Engineer: The target is a DUF2188 domain-containing protein from Luteimonas, possibly just one domain of it: MESVHVTLRYNFQAGGWELVDDATSRVHALFHTRTAALASDIVDLLFAPRGGVLCIRGSDGCFESERRYPPALQAVAA

The starting nanobody is: QVQLVESGGGLVQPGGSLRLSCAASGSTSSITQMGWYRQAPGEQRESVASMFVEIGTSYADSVKGRFTISRDNAKNTVALQMNSLKPEDTAVYYCHAATRLGGSWTLYWGQGTQVTVSS

What does the site look like?

Analyst: It spans target strands, including H28 through F31, nearby loops bearing Q13, A14 and R26, and a helical surface with D41, I42, L45 and L46. Numbering runs sequentially along each chain, without an antibody scheme. All structures and binding outcomes here are computed predictions, not measurements. The starting nanobody, our first parent sequence, has no reliable placement on the target.

Engineer: With E54G in CDR2, does the binder become less sticky toward the target?

Analyst: No, it is predicted to be about equally sticky. The swap removes a negative charge and loosens the backbone, but neither version settles on the target. The parent sequence stays.

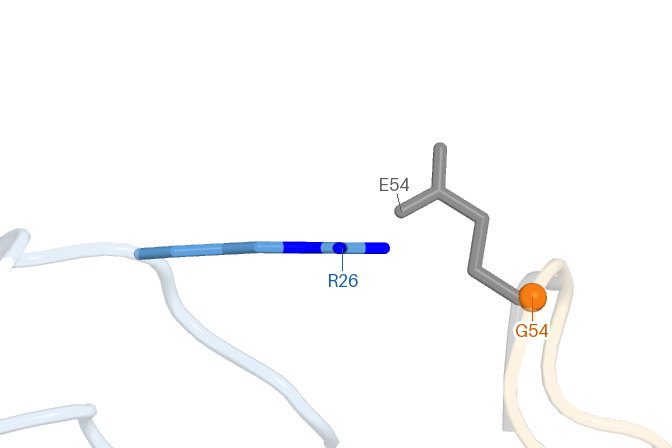
E54G near target R26, with the old side chain in gray, the new one in orange and target residues in blue. These views use one predicted model apiece and draw its polar contacts as dashes; the text counts only contacts that most of the models share.

Engineer: How would you rate R100W, in CDR3?

Analyst: Harmful, by the prediction. A bulky aromatic replaces a flexible cation, though with neither version reliably placed, no contact explains the drop.

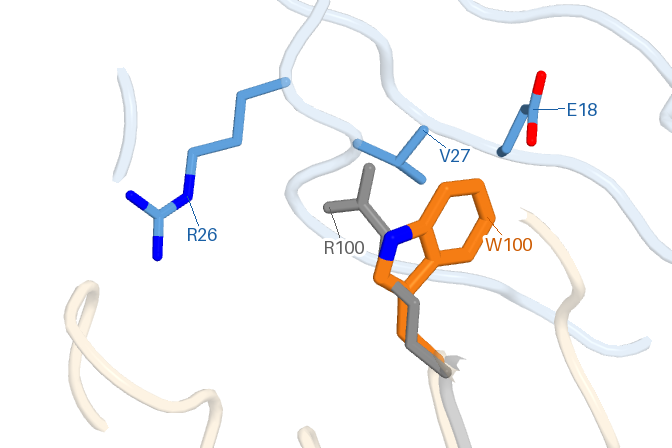
R100W with target E18, R26 and V27.

Engineer: Can a candidate with E54D, R100Q and S104T out-bind the parent sequence?

Analyst: No, it roughly ties in the model. Shortening the CDR2 acid, removing a CDR3 charge and adding a methyl at 104 still leave the placement uncertain. None is kept.

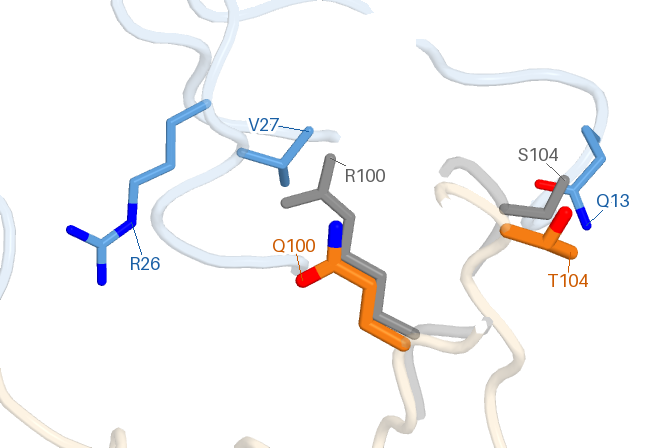
S104T and R100Q with target Q13, R26 and V27.

Engineer: Do I55G and Y59P in CDR2, with W105R in CDR3, make it less sticky?

Analyst: Yes, predicted binding falls. Three large hydrophobic or aromatic side chains go at once, and proline constrains the backbone. With no dependable pose, I can't single out a cause.

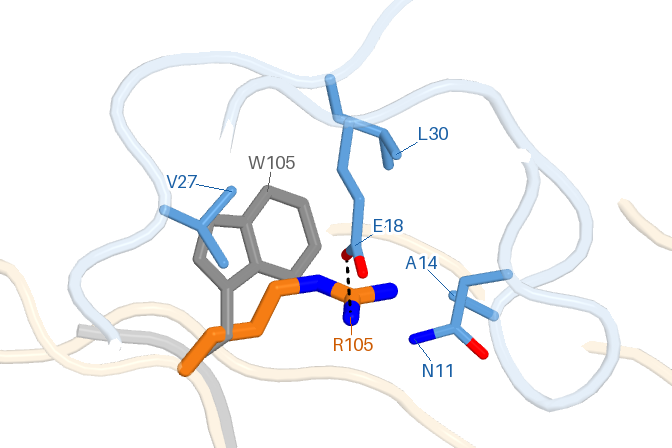
W105R with target N11, A14, E18, V27 and L30, the old binder overlaid on the new pose.

Engineer: How do you rate L107Q, in CDR3?

Analyst: Beneficial in the model, and this candidate becomes the parent sequence. With leucine there is no settled pose. Now there is one, in which Q107 hydrogen-bonds to the backbone of target A14 and G15 and rests against target L30. Its amide probably anchors CDR3 through bonds that leucine's side chain cannot make.

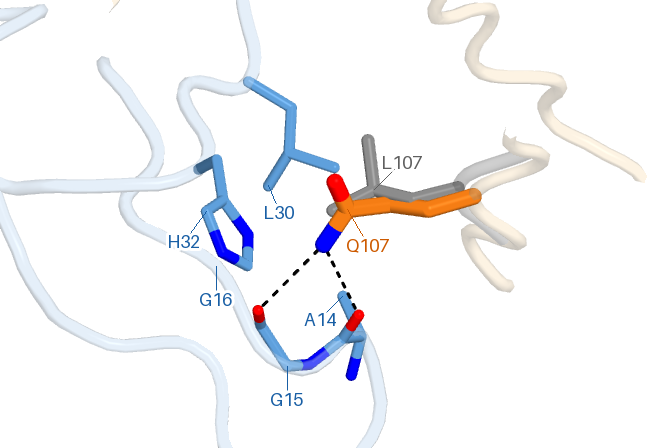
L107Q with target A14, G15, G16, L30 and H32.

Engineer: Can F52Q in CDR2, with R100H and Q107L in CDR3, out-bind that?

Analyst: No, its predicted binding falls far short, and the pose becomes uncertain. In the parent sequence, F52 lies against target A29, F31 and I42, R100 against target V27, and Q107 supplies those backbone bonds. Undoing L107Q is a natural suspect, but the other swaps may contribute.

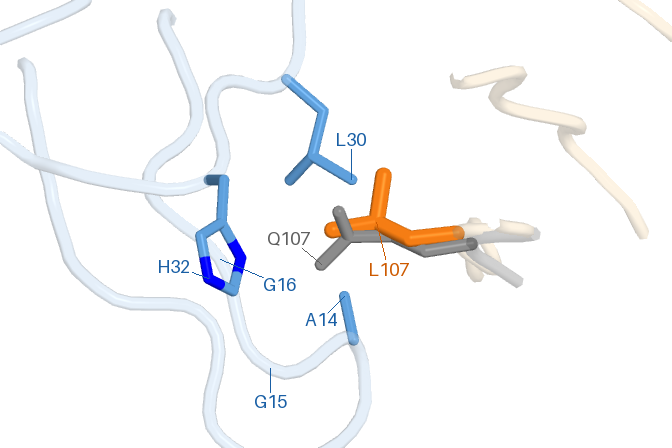
Q107L overlaid on the earlier pose, with target A14, G15, G16, L30 and H32.

Engineer: With E54D and I55V in CDR2 and S104R in CDR3, is the binder less sticky?

Analyst: No, it is predicted to be much stickier, and all three carry forward. D54 keeps the salt bridge that E54 makes with target R26. V55 retains isoleucine's contacts with target H28, I42 and L46 and adds L45, so the smaller branch may sit better in that largely hydrophobic patch. R104 leans on target Q13, which serine only grazes. The credit belongs to the set.

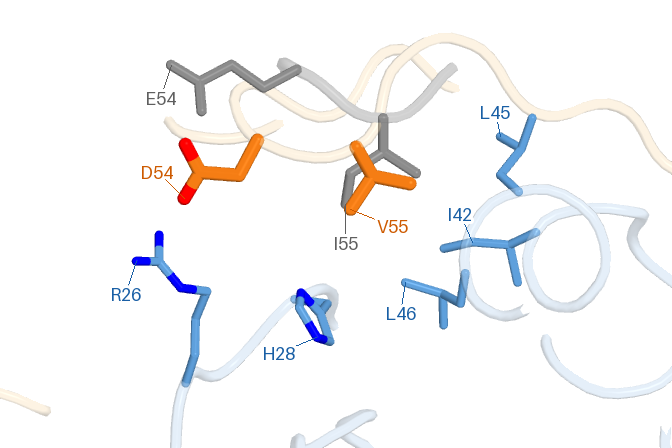
I55V and E54D with target R26, H28, I42, L45 and L46.

Engineer: Rate T32Q in CDR1, S58D in CDR2 and W105F in CDR3, taken together.

Analyst: Very harmful, the model predicts, with no reliable pose left. Binder T32 has no consistent target contact. S58 hydrogen-bonds to target S40, D41 and the I42 backbone, so aspartate there could be repelled by D41. W105 covers target A14, V27, A29 and L30 and hydrogen-bonds to E18, a bond phenylalanine cannot make. This candidate doesn't separate those effects.

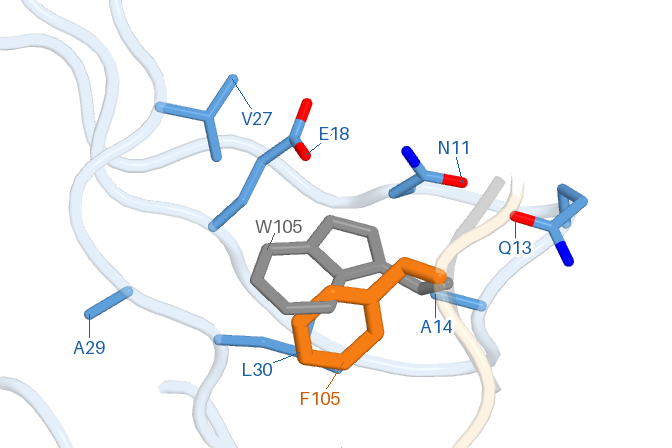
W105F overlaid on the earlier pose, with target Q13, A14, E18, V27, A29 and L30.

Engineer: Can G56Y and T57I in CDR2, plus G103E in CDR3, out-bind the parent sequence?

Analyst: No, the prediction is far weaker. Binder G56 only brushes target L45, whereas Y56 presses on I42 and L46. I57, like threonine, just skims target D41 and L45, and E103 gains a faint touch on target Q13. Meanwhile binder V55 loses target H28, I42 and L45, suggesting that the added bulk displaces it.

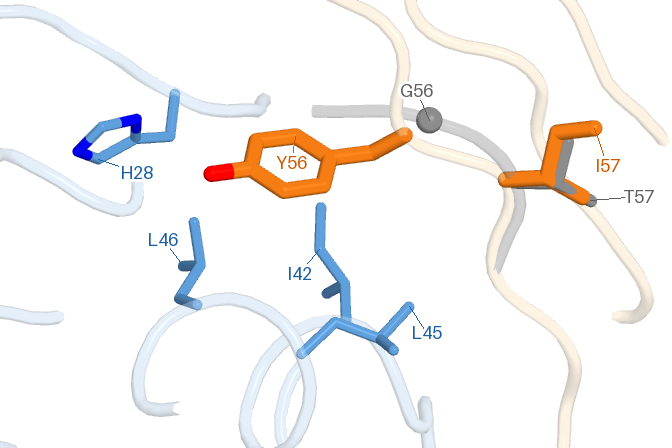
G56Y and T57I with target H28, I42, L45 and L46.

Engineer: Does R104Q, in CDR3, make the binder less sticky?

Analyst: No, about equally sticky in the model. Glutamine lies against target Q13 as arginine does, so the positive charge seems unnecessary. The parent sequence keeps R104.

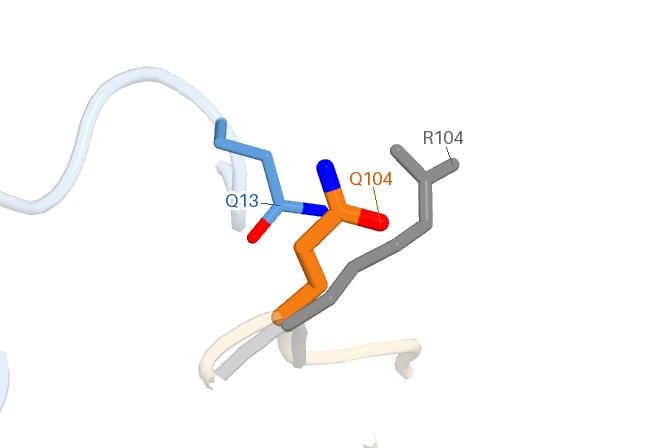
R104Q with target Q13.

Engineer: What is your rating for F52R alone?

Analyst: Severely harmful to predicted binding. The CDR2 phenylalanine bridges target A29 and F31 on the strand and I42 on the helix. With arginine, the binder has no dependable placement, probably because that nonpolar patch accommodates a charge poorly.

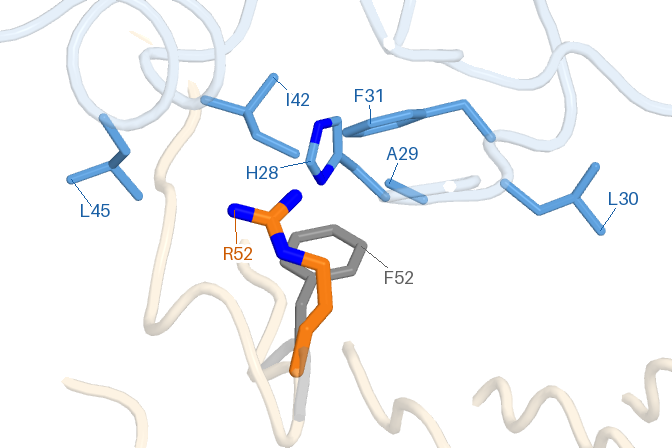
F52R overlaid on the earlier pose, with target A29, F31, I42 and neighboring residues.

Engineer: Can Y59A, in CDR2, out-bind the parent sequence?

Analyst: No, it is predicted to fall short. The backbone of Y59 hydrogen-bonds to both the backbone and side chain of target D41. Alanine loses the backbone-to-backbone bond, and binder V55 slips off target L45. The ring may help indirectly, by holding this stretch in position.

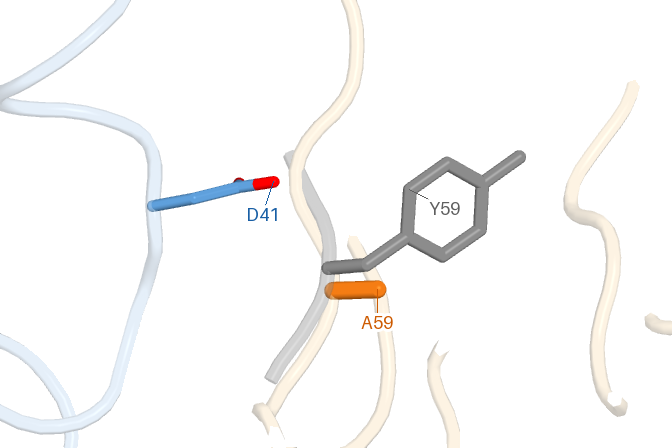
Y59A with target D41.

Engineer: With Q33F in CDR1, is it less sticky?

Analyst: Yes, much less in the model, and the pose is no longer trustworthy. Binder Q33 rests against target L30 and hydrogen-bonds to its backbone. Phenylalanine cannot offer that bond and may crowd the strand too.

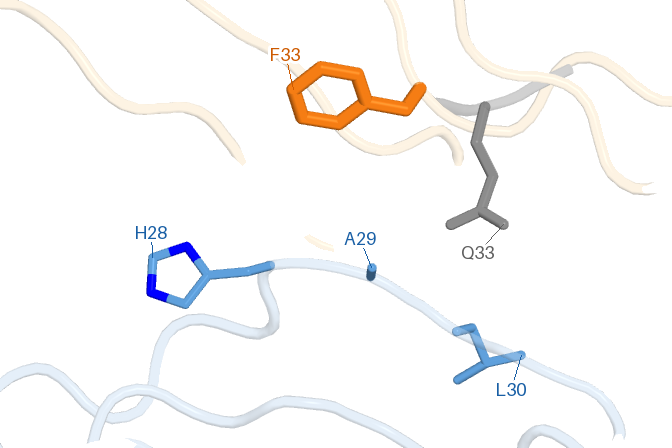
Q33F with target H28, A29 and L30.

Engineer: Rate G56L, in CDR2.

Analyst: Strongly harmful, as computed. In place of glycine's slight touch on target L45, leucine meets I42. But binder F52 loses target F31, and binder V55 loses target H28 and I42. The new contact appears to come at its neighbors' expense.

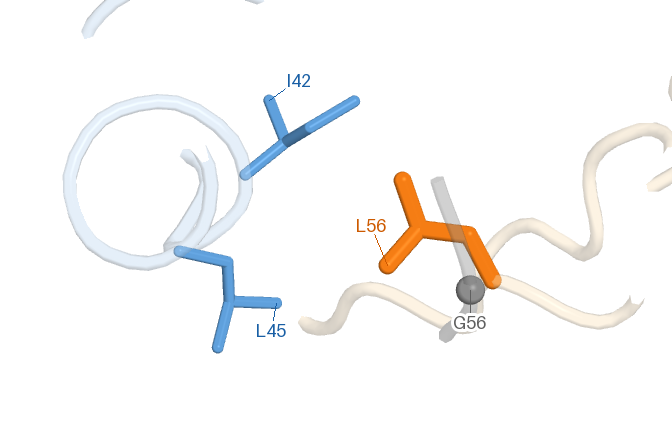
G56L with target I42 and L45.

Engineer: Can V55D in CDR2, with A98S and R100E in CDR3, beat the parent sequence?

Analyst: No, predicted binding is far worse, without a settled pose. V55D puts a charge where valine meets target H28, I42, L45 and L46, a plausible cause. However, R100E also reverses a charge beside target V27, and A98S alters a marginal contact with target L30, so the blame is unresolved.

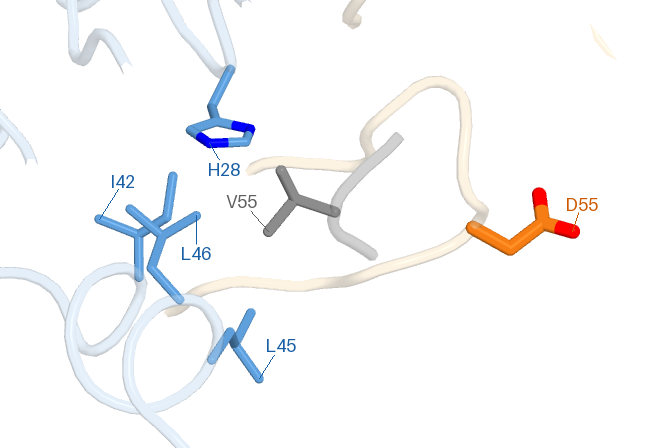
V55D overlaid on the earlier pose, with target H28, I42, L45 and L46.

Engineer: Does W105V, in CDR3, leave the binder less sticky?

Analyst: No, predicted stickiness is about the same. Valine keeps the backbone hydrogen bond to target Q13 and the contact with A14, while giving up V27, A29, L30 and the bond to E18. The large ring seems dispensable, which shifts suspicion in the earlier W105F candidate toward T32Q or S58D. The parent sequence retains W105.

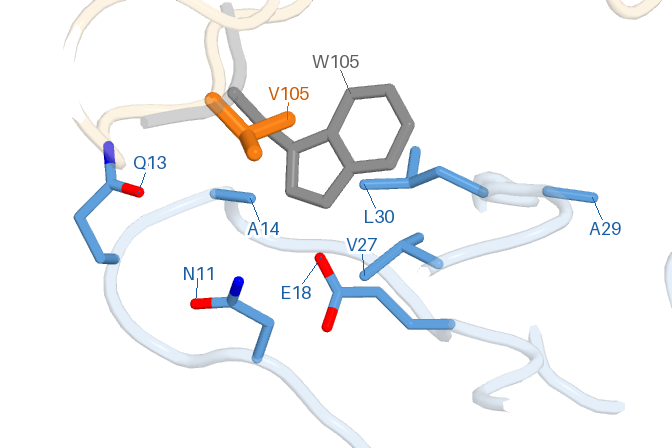
W105V with target Q13, A14, E18, V27, A29 and L30.

Engineer: And how does G56N rate?

Analyst: Very harmful in the prediction. Glycine's faint contact with target L45 gives way to no lasting contact, and binder V55 again loses target H28. Tyrosine, leucine and asparagine at 56 all coincide with that loss, so CDR2 probably needs glycine's small size or backbone freedom.

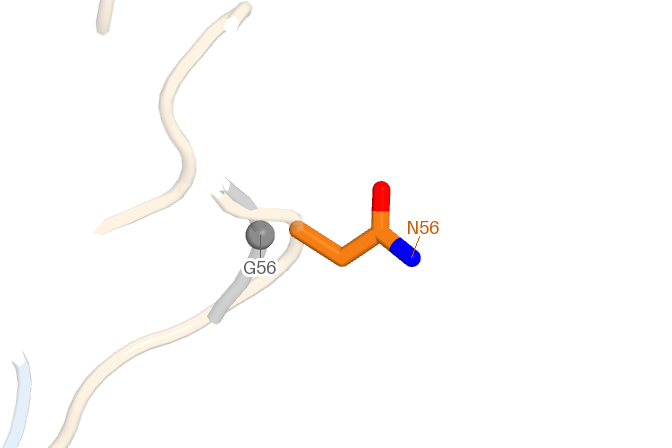
Close-up of G56N, with no target residue near enough to be drawn.

Engineer: Can Q107N, in CDR3, out-bind the parent sequence?

Analyst: No, it falls far short in the model and has no reliable pose. Asparagine has the same amide on a chain one carbon shorter. It probably cannot reach the backbone of target A14 and G15 while lying against L30, so length seems to matter alongside polarity.

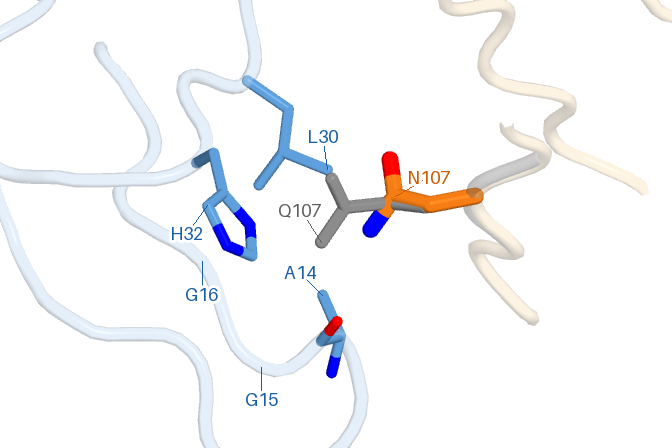
Q107N overlaid on the earlier pose, with target A14, G15, G16, L30 and H32.

Engineer: With S58A in CDR2, does the binder become less sticky?

Analyst: No, it is predicted to be stickier, and the swap is kept. Alanine gives up serine's hydrogen bonds to target S40, D41 and the I42 backbone, but still packs against I42. The contacts alone don't explain the gain. Perhaps those bonds fail to repay the cost of stripping water from the hydroxyl.

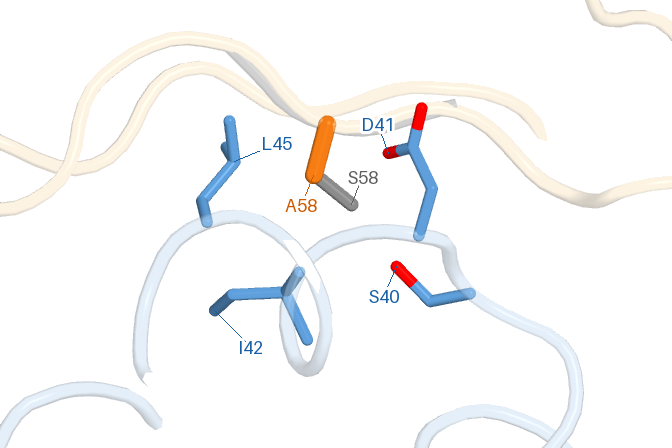
S58A with target S40, D41, I42 and L45.

Engineer: Which design comes out best overall?

Analyst: The one carrying E54D, I55V, S58A, S104R and L107Q, with a confidently modelled interface and far better predicted binding than the start: QVQLVESGGGLVQPGGSLRLSCAASGSTSSITQMGWYRQAPGEQRESVASMFVDVGTAYADSVKGRFTISRDNAKNTVALQMNSLKPEDTAVYYCHAATRLGGRWTQYWGQGTQVTVSS

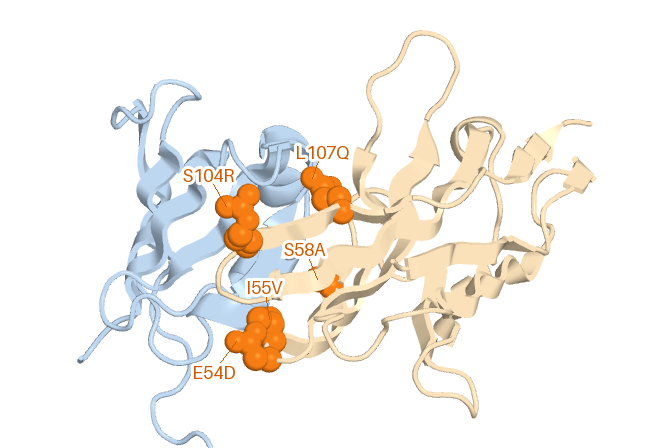
The final complex, with the target in pale blue, the binder in pale orange and side chains that differ from the start as orange spheres.

Engineer: So what does this target want from a binder?

Analyst: The predictions favor hydrogen bonds to the target's backbone alongside closely fitted hydrophobic packing. Binder Q33 bonds to target L30, and binder Q107 to target A14 and G15, with glutamine's full length preferred at 107. In CDR2, they favor aromatic F52 against target A29, F31 and I42, compact V55 against H28, I42, L45 and L46, and small, nonpolar A58 against I42. Binder G56 and Y59 appear to support that arrangement.

The binder's framework also participates, though no swap tests it: Y37 and W109 meet target H32, S47 meets F31 and A36, D61 bonds to the A39 backbone, and K64 forms a salt bridge with D41. Binder D54 ends up packed against target R26, and R100 against V27. Binder positions 104 and 105 look more forgiving, accepting glutamine and valine respectively.

The predictions argue against any side chain tried at 56, a bulky ring at 33, trimming 59 to alanine, and a shorter or nonpolar residue at 107. They also disfavor charge at 52 and, less certainly because other swaps come along, at 55 and 58.